# An antibody Fv against the C-terminal surface of a conserved bacterial protein

The surface covered by this antibody lay at the C-terminal end of its target, a conserved bacterial protein. It consisted of a long loop carrying two prolines, together with one side of a nearby helix. All structures and binding effects here were computational predictions, with no experimental measurement behind them.

The target sequence was: MGCMSETTVTKNDQQSRYEAYIGGELAGFAEFRREGDVIVMPHTETFEAFSGKGVGSALARFALDDIACQNLSVRPDCTFIKGWLDKHPDHPVNVI

The starting Fv was: VH: EVQLVQSGAEVKKPGESLKISCKGSGYDFAKKWVGWVRQMPGKGLEWMGIIYSEYNIIRYSPSFQGQVTISADKSISTAYLQWSSLKASDTAMYYCARQVITERRLRFFDYWGQGTLVTVSS VL: QSVLTQPPSVSGAPGQRVTISCTGSSSIFEGLGGIHWYQQLPGTAPKLLIYGNDKRASGVPDRFSGSKSGTSASLAITGLQSEDEADYYCQSYDSRTARDVFGGGTKLTVL

This is the structural model for those sequences.
């Protein structure tokens, strides 16, 4: 799975964000905070040097999959995450 | 053609176990929610719970939490409803139904199984 | 006691118009889930009739219509026919609890 070396996403609990890496370099991140059974995602940033490489979508897919698998809800205060959800209504995560 | 086909009617005694099934076809089964709905004789529809089998996400109505087990085997496109020890009060019709979510976040049940009648009596 | 409240029964003569109400909390009605309606003919499984407050499911005649205003929704049936004699349920999704909710059901009798 994931045989491409382009984008790897991880969860950084200490900094409360999901992080995307390309070639070992940080390409972007999506912040989160937990409020009970709701994960609030207030801010997503993709670095200009990695523009056009699908970094934001990789962050959204990974984060929302992770939240859904924990049976938690998301409040997408960030416009990027909200836009991604609008384009993928079949994603199972519960949206607040 | 989307279809949900449920297992046949059951006649059981109190204390027996039971697992009934709901097989989906004509769509990507693992990527749609399947809900279970009870209808007691002469009564209305009661939402029991729902499963998204791709990630094995399961939610229960508080009234049914701990009373039944919802599960699925996505490799054969089948959802299950299971009792470890039936009671006479479990006598009812049980429906499975596929739930869709639209891009405007509407959530509704577009296809239903034919129902499985479970009769529990001594 | 359903969170969505429907009258237990309604009746009408052939050719007439009937409405079935569905009322509930502002949290459900102000949410994004929408109000959906199902028809259950005697001895059969429920069938989707209206979704998203006012959209007809495929194959549903246009004499069935839905609406929503405030904390109330309505299913309207015009040109009433004997085959419309059935139970009707409203349903919504409460995103705050991540649960589906059905109304108690309304029995429609055609006189």
């Amino acid at each position: 799975m994931g045989c491409m070396s382009e984008t790897t996403v991880t969860k950084n609990d200490q900094q409360s964000r999901y992080e995307a890496y390309i070639g070992g370099e940080l390409a972007g991140f999506a912040e989160f905070r937990r409020e009970g059974d709701v994960i609030v995602m207030p801010h997503t940033e993709t670095f200009e040097a990695f523009s056009g490489k699908g970094v934001g979508s990789a962050l959204a897919r990974f984060a929302l999959d992770d939240i859904a698998c924990q049976n938690l809800s998301v409040r997408p205060d960030c416009t990027f995450i909200k836009g991604w959800l609008d384009k993928h209504p079949d994603h199972p995560v519960n949206v607040i | 053609e989307v279809q949900l086909v449920q297992s046949g009617a059951e006649v059981k005694k109190p204390g027996e176990s039971l697992k009934i099934s709901c097989k989906g076809s004509g769509y990507d089964f693992a990527k749609k929610w399947v809900g279970w709905v009870r209808q007691m004789p002469g009564k209305g529809l009661e939402w029991m719970g729902i499963i998204y089998s791709e990630y094995n996400i399961i939610r229960y109505s508080p009234s049914f939490q701990g009373q039944v087990t919802i599960s699925a085997d996505k490799s054969i496109s089948t959802a299950y409803l299971q009792w470890s020890s039936l009671k006479a009060s479990d006598t009812a019709m049980y429906y499975c139904a596929r739930q869709v979510i639209t891009e405007r976040r509407l959530r509704f049940f577009d296809y239903w199984g034919q129902g499985t009648l479970v009769t529990v009596s001594s | 006691q359903s969170v969505l409240t429907q009258p237990p029964s309604v009746s009408g003569a052939p050719g007439q118009r009937v409405t079935i109400s569905c009322t509930g909390s502002s949290s459900i009605f102000e949410g994004l889930g929408g109000i959906h309606w199902y028809q259950q003919l005697p001895g059969t499984a429920p069938k989707l009739l209206i979704y998203g407050n006012d959209k007809r499911a495929s194959g549903v005649p246009d004499r069935f219509s839905g609406s929503k205003s405030g904390t109330s929704a309505s299913l309207a049936i015009t040109g009433l026919q004997s085959e419309d004699e059935a139970d009707y349920y409203c349903q919504s999704y409460d995103s705050r609890t991540a649960r589906d909710v059905f109304g108690g059901g309304t029995k429609l009798t055609v006189l």

Residues were numbered sequentially along each chain, without an antibody numbering scheme, and the antibody's were labelled VH or VL. At the outset, VH W33, Y52, Y55 and I57 gathered around target P92, while VL Y93 and S95 hydrogen-bonded to target N94. Each step was made from, and compared with, the working design, meaning the best variant up to that point.

## 1. VH Y55M/VL Y93F

VH Y55M/VL Y93F was predicted to bind more tightly and became the working design. The VH methionine lay against target D65, C69 and P92 as the tyrosine had, but without its hydrogen bond to D65. The VL phenylalanine likewise kept its packing against target N94 and lost a hydrogen bond. A flexible, nonpolar side chain may have fitted better between helix and proline, although this pair alone could not assign the credit.

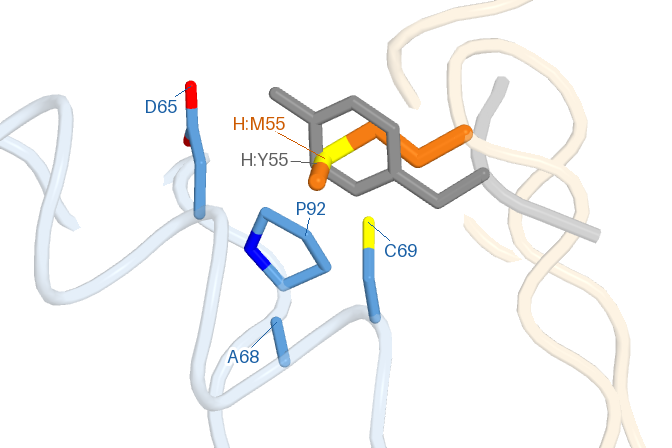
VH Y55M beside target D65, A68, C69 and P92, with the old side chain in gray, the new one in orange and target residues in blue. Dashes in these pictures mark polar contacts in a single prediction; the text counts only contacts that most of the models share.

## 2. VH K32R/VL S95L

With VH K32R/VL S95L, predicted binding was greatly reduced. In the starting design, VH K32 had formed a salt bridge with target D90, and VL S95 a backbone hydrogen bond with target N94. The model could not place the variant reliably, leaving its contacts unknown. Since arginine preserved the charge, the greater bulk of either residue was a possible cause.

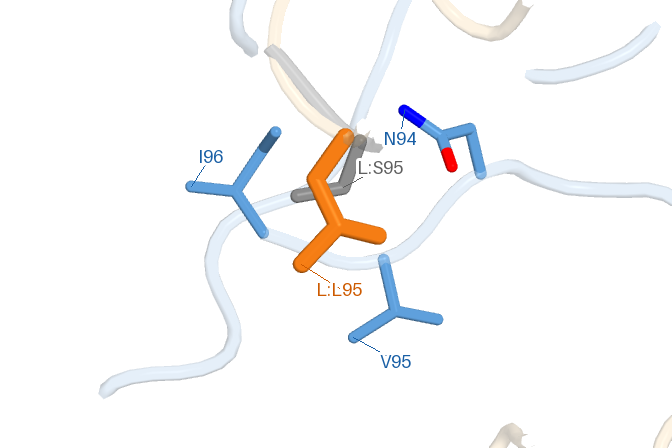
VL S95L with target N94, V95 and I96.

## 3. VH R105Y/VL S95Q

VH R105Y/VL S95Q was expected to reduce affinity. VH R105 had only brushed the target loop, whereas the tyrosine rested on target V95. VL Q95 kept the backbone bond to target N94 and added one to the backbone of target V95.

Elsewhere, VH Y52 lost its hydrogen bond to the backbone of target D90, and VH R104 gained a salt bridge with target D86 while approaching the like charge of target K82. The costs of this rearrangement may have outweighed the new contacts.

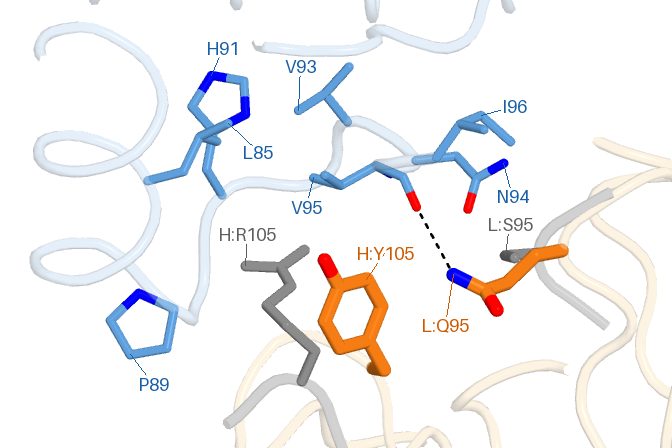
VH R105Y/VL S95Q along the target loop, including P89, H91, V93, N94 and V95.

## 4. VH Y52F/M55Y

The VH Y52F/M55Y variant was predicted to bind more weakly. VH F52 still lay against target P92 but, lacking a hydroxyl, made no hydrogen bond to the backbone of target D90. Tyrosine at VH 55 recovered its bond to target D65. Either the lost bond or the return of a rigid ring beside the helix could have been responsible.

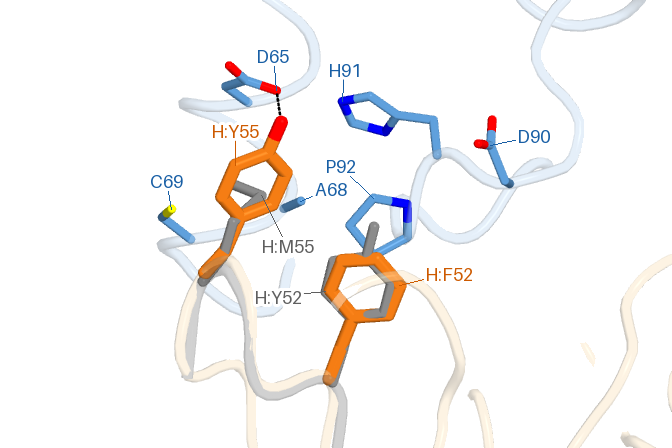
VH Y52F/M55Y with target D65, A68, C69, D90, H91 and P92.

## 5. VH K31H/T102M

By the model, VH K31H/T102M made the antibody far less likely to bind. VH K31 had grazed target D90, and VH T102 target P89; neither replacement held a lasting contact. VH R104 again picked up a salt bridge with target D86. These modest changes did not explain so large a loss.

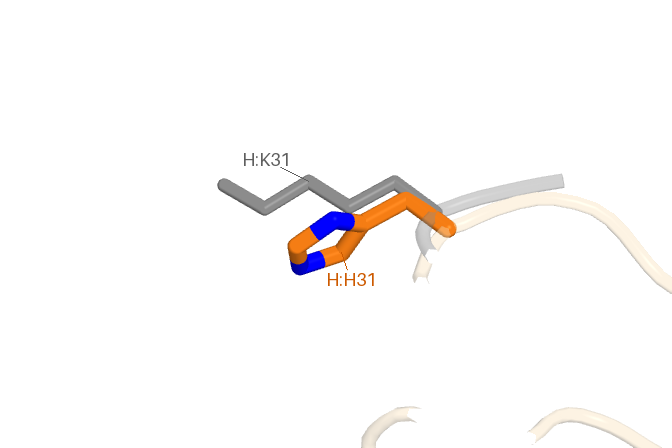
VH K31H, with no target residue near enough to be drawn.

## 6. VL D100N

The single mutation VL D100N was predicted to be harmful. It removed a negative charge from CDR-L3 with little change in shape. Neither aspartate nor asparagine engaged the target steadily, so the contacts offered no explanation.

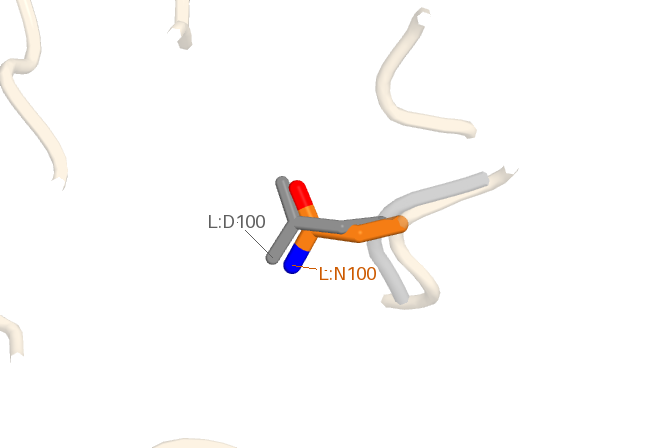
VL D100N, with no target residue within drawing distance.

## 7. VH W33F/VL F93Y

Predicted binding was improved by VH W33F/VL F93Y, and both mutations were carried forward. The smaller ring at VH 33 still met target P92, and the restored VL tyrosine regained its hydrogen bond to target N94.

Their neighbours adjusted too. VH R59 settled against target N71, VH I101 met target P89, and VH R105 bonded to that proline's backbone, although VH Y52 lost its bond to target D90. The smaller ring may have let the loops seat more closely, but its effect could not be separated from that of the restored hydroxyl.

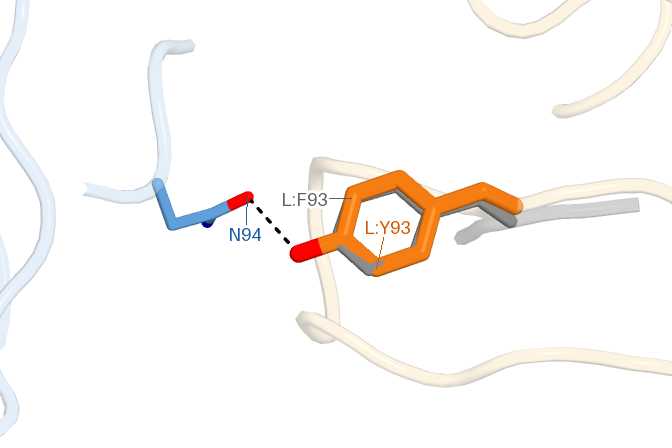
VL F93Y next to target N94.

## 8. VH R105M/VL A98H

VH R105M/VL A98H was expected to reduce affinity sharply. In the working design, VH R105 hydrogen-bonded to the backbone of target P89, H91 and V93 and leaned on V95, while VL A98 sat against target N94. No dependable binding arrangement emerged for the variant. Arginine can donate hydrogen bonds to several backbone carbonyls at once and a methionine side chain cannot, which suggested one cause. Crowding by the histidine was another possibility.

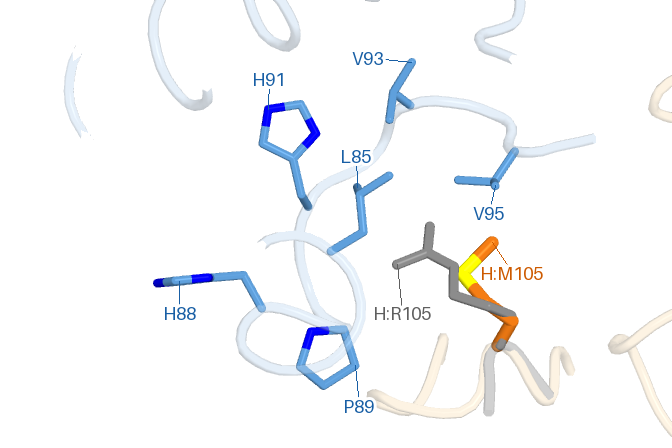
VH R105M laid onto the earlier design's pose, among target L85, H88, P89, H91, V93 and V95.

## 9. VH I57M/E103Y

VH I57M/E103Y left predicted binding essentially unchanged and was not adopted. Methionine covered target A68 and P92 as isoleucine had, and VH 103 only skimmed target P89 with either side chain. VH R59 lost a hydrogen bond to target N71, and VH I101 its contact with target P89, at no evident net cost. VH 57 appeared to accept another nonpolar residue of similar size.

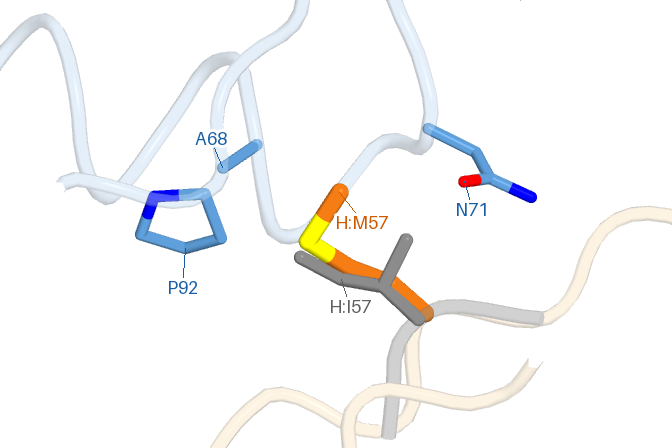
VH I57M with target A68, N71 and P92.

## 10. VH I101Y/VL A98R

The antibody carrying VH I101Y/VL A98R was predicted to bind much more weakly. VH I101 had rested on target P89 and VL A98 on target N94, but the variant's placement was too uncertain to read new contacts. Both mutations put larger, more polar residues where compact ones had touched the target, so crowding at either site was plausible.

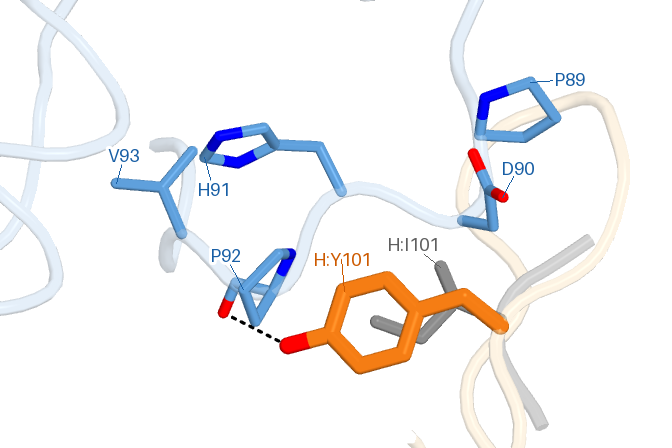
VH I101Y beside the target stretch from P89 to V93.

## 11. VH Y52L/VL Y93R

VH Y52L/VL Y93R was predicted to be very harmful. Leucine still touched target P92, and arginine still hydrogen-bonded to target N94 but no longer packed against it. VH I57 also came away from target P92 and VH R59 stopped packing against target N71, while VH I101 and R105 gained contacts with target D90 and H88, respectively. The flat aromatic faces may have supplied a fit that these replacements could not.

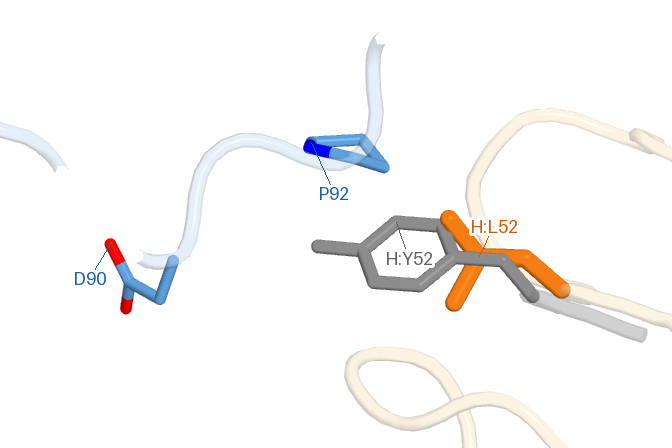
VH Y52L near target D90 and P92.

## 12. VL D100N

Made on the newer working design, VL D100N was predicted to be harmless, though it brought no gain and was left behind. Again, neither residue held a contact with the target. The difference from step 6 suggested that its effect depended on the surrounding sequence or on variation between predictions.

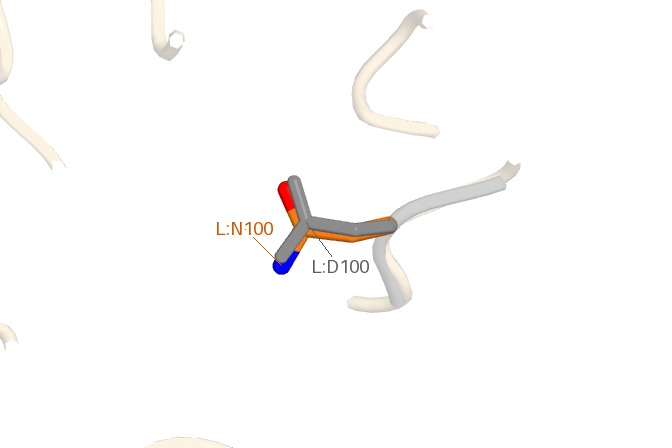
VL D100N, too far from the target for any of its residues to appear.

## 13. VH M55Y/R104G

After VH M55Y/R104G, predicted binding was about the same, and the working design stood. The antibody, however, docked differently. VH M55 had touched target C69 and P92, whereas the tyrosine made a backbone hydrogen bond with target R61 and lay against R61, H88, D90 and H91. VH 104 had no stable contact before or after. A level result for a pair left open whether each mutation was neutral or the two offset each other.

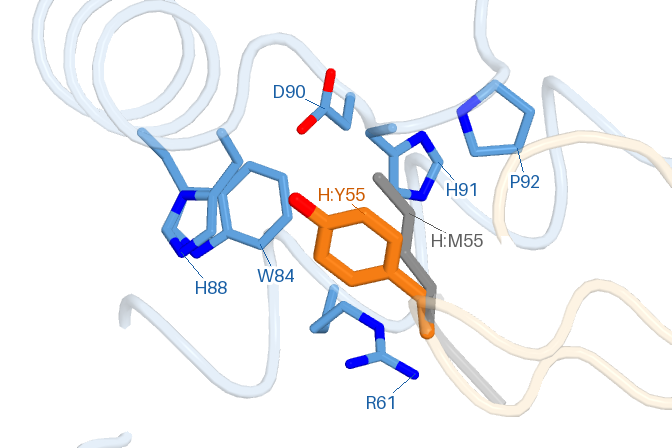
VH M55Y, with the old binder laid onto the new pose, near target R61, W84, H88, D90, H91 and P92.

## 14. VH F33W/E103R

VH F33W/E103R was much less likely to bind, by the model. The antibody took a different pose, in which tryptophan reached target C69 as well as P92, and VH 103 lost its faint contact with target P89. The larger ring or the charge reversal in CDR-H3 might have disfavoured the earlier seating.

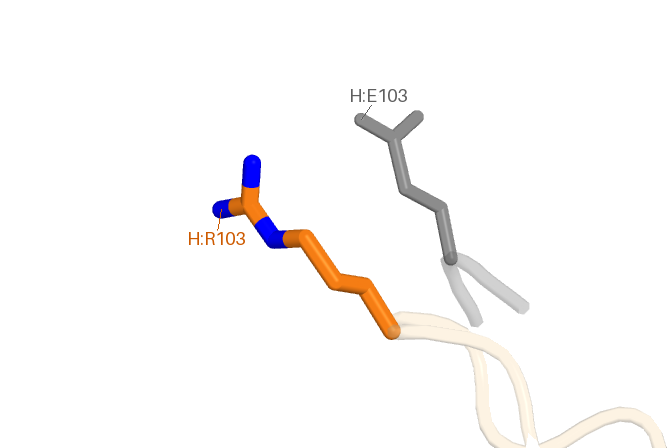
VH E103R, with the old binder laid onto the new pose and no target residue close enough to show.

## 15. VH R59S

On its own, VH R59S reduced predicted binding. The arginine had lain against target N71 and hydrogen-bonded to both its side chain and its backbone. Serine kept none of these contacts, probably because it was too short to span the gap.

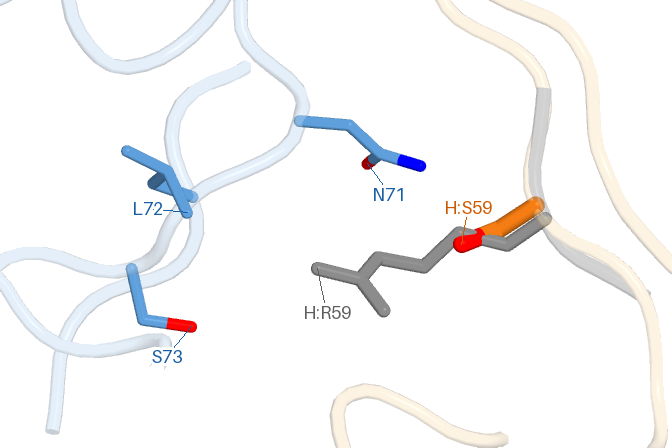
VH R59S with target N71, L72 and S73.

## 16. VL Y93L/S95H

Weaker binding was predicted for VL Y93L/S95H. Leucine scarcely reached target N94, where tyrosine had both packed and hydrogen-bonded. Histidine gave up the backbone bond to N94 for a contact with target I96, and the antibody shifted. Both mutations thus loosened the hold on the same asparagine, a likely reason for the decline.

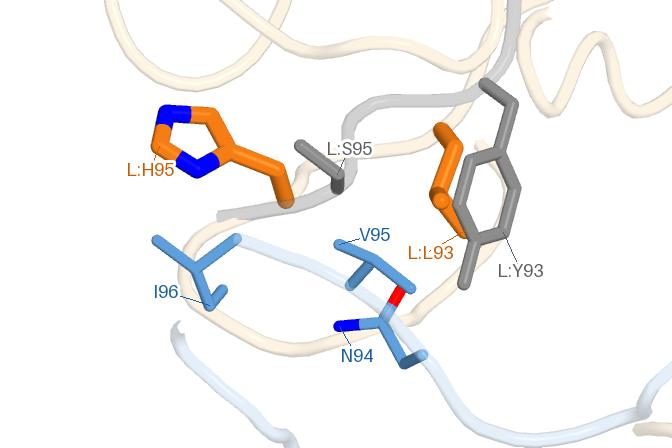
VL Y93L/S95H alongside target N94, V95 and I96.

## 17. VH R104G

VH R104G alone was expected to enhance affinity, and it entered the working design. Neither residue made a persistent target contact, so the reason was not visible at the interface. Glycine may have eased the shape of CDR-H3 or removed an unhelpful charge. This variant differed from that of step 13 only at VH 55, which pointed to methionine as preferable to tyrosine there.

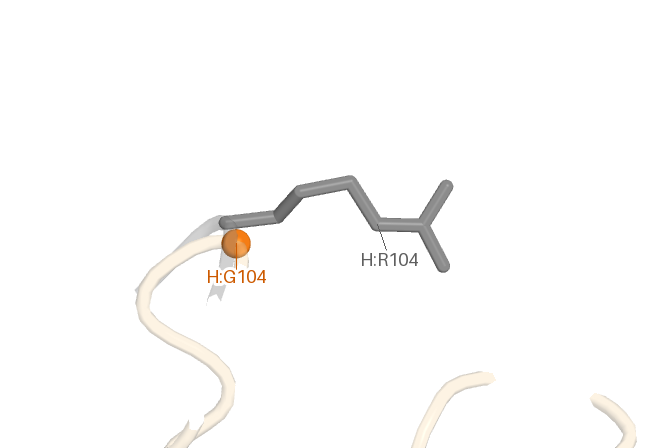
VH R104G, with no target residue close enough to be included.

## 18. VH R59K

VH R59K was predicted to bind about as tightly as the working design and was not retained. Arginine had hydrogen-bonded to target N71, while lysine found no steady partner. Set beside the loss with serine, this suggested that length or positive charge mattered more than that particular bond.

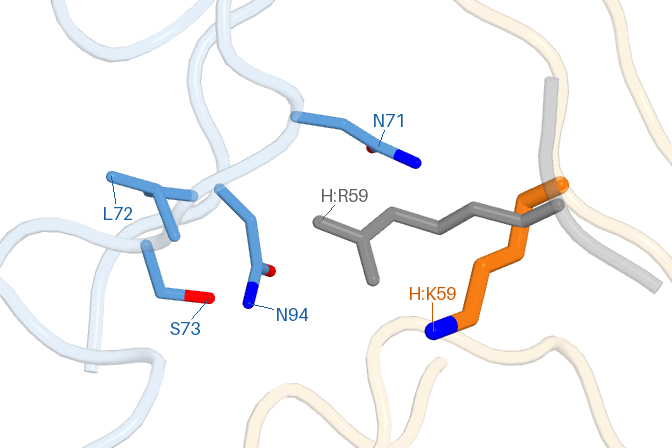
VH R59K with target N71, L72, S73 and N94.

## The final design and what the target wanted

The best design overall came from step 17 and was predicted to bind far more tightly than the start. It carried VH W33F/Y55M/R104G, with VL back at its starting sequence.

Its sequence was: VH: EVQLVQSGAEVKKPGESLKISCKGSGYDFAKKFVGWVRQMPGKGLEWMGIIYSEMNIIRYSPSFQGQVTISADKSISTAYLQWSSLKASDTAMYYCARQVITEGRLRFFDYWGQGTLVTVSS VL: QSVLTQPPSVSGAPGQRVTISCTGSSSIFEGLGGIHWYQQLPGTAPKLLIYGNDKRASGVPDRFSGSKSGTSASLAITGLQSEDEADYYCQSYDSRTARDVFGGGTKLTVL

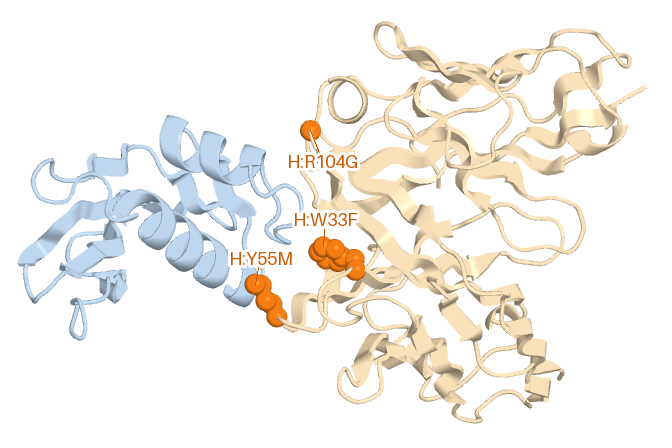
The whole final complex, with the target in pale blue, the binder in pale orange and side chains that differ from the start as orange spheres.

The predictions favoured a nonpolar cluster around target P92: phenylalanine at VH 33, tyrosine at VH 52, methionine at VH 55, and isoleucine or methionine at VH 57, the last two positions also covering the helix. Along the target loop, the confidently modelled final interface had VH I101 against P89, VH R105 bonding to the backbone of P89, H91 and V93, and VL L32 against V95. Target N94 was best served by tyrosine at VL 93, with the small VL S95 and A98 beside it. A long, positive side chain was preferred at VH 59, near target N71, and glycine over arginine at VH 104.

The predictions argued against shortening VH 59 to serine. They also disfavoured variants that enlarged VL 95, VL 98 or VH 101, removed the rings at VH 52 or VL 93, or replaced VH R105, though all of those warnings came from paired mutations. Even residues at the fringe of the interface called for care, as VH K31H/T102M showed.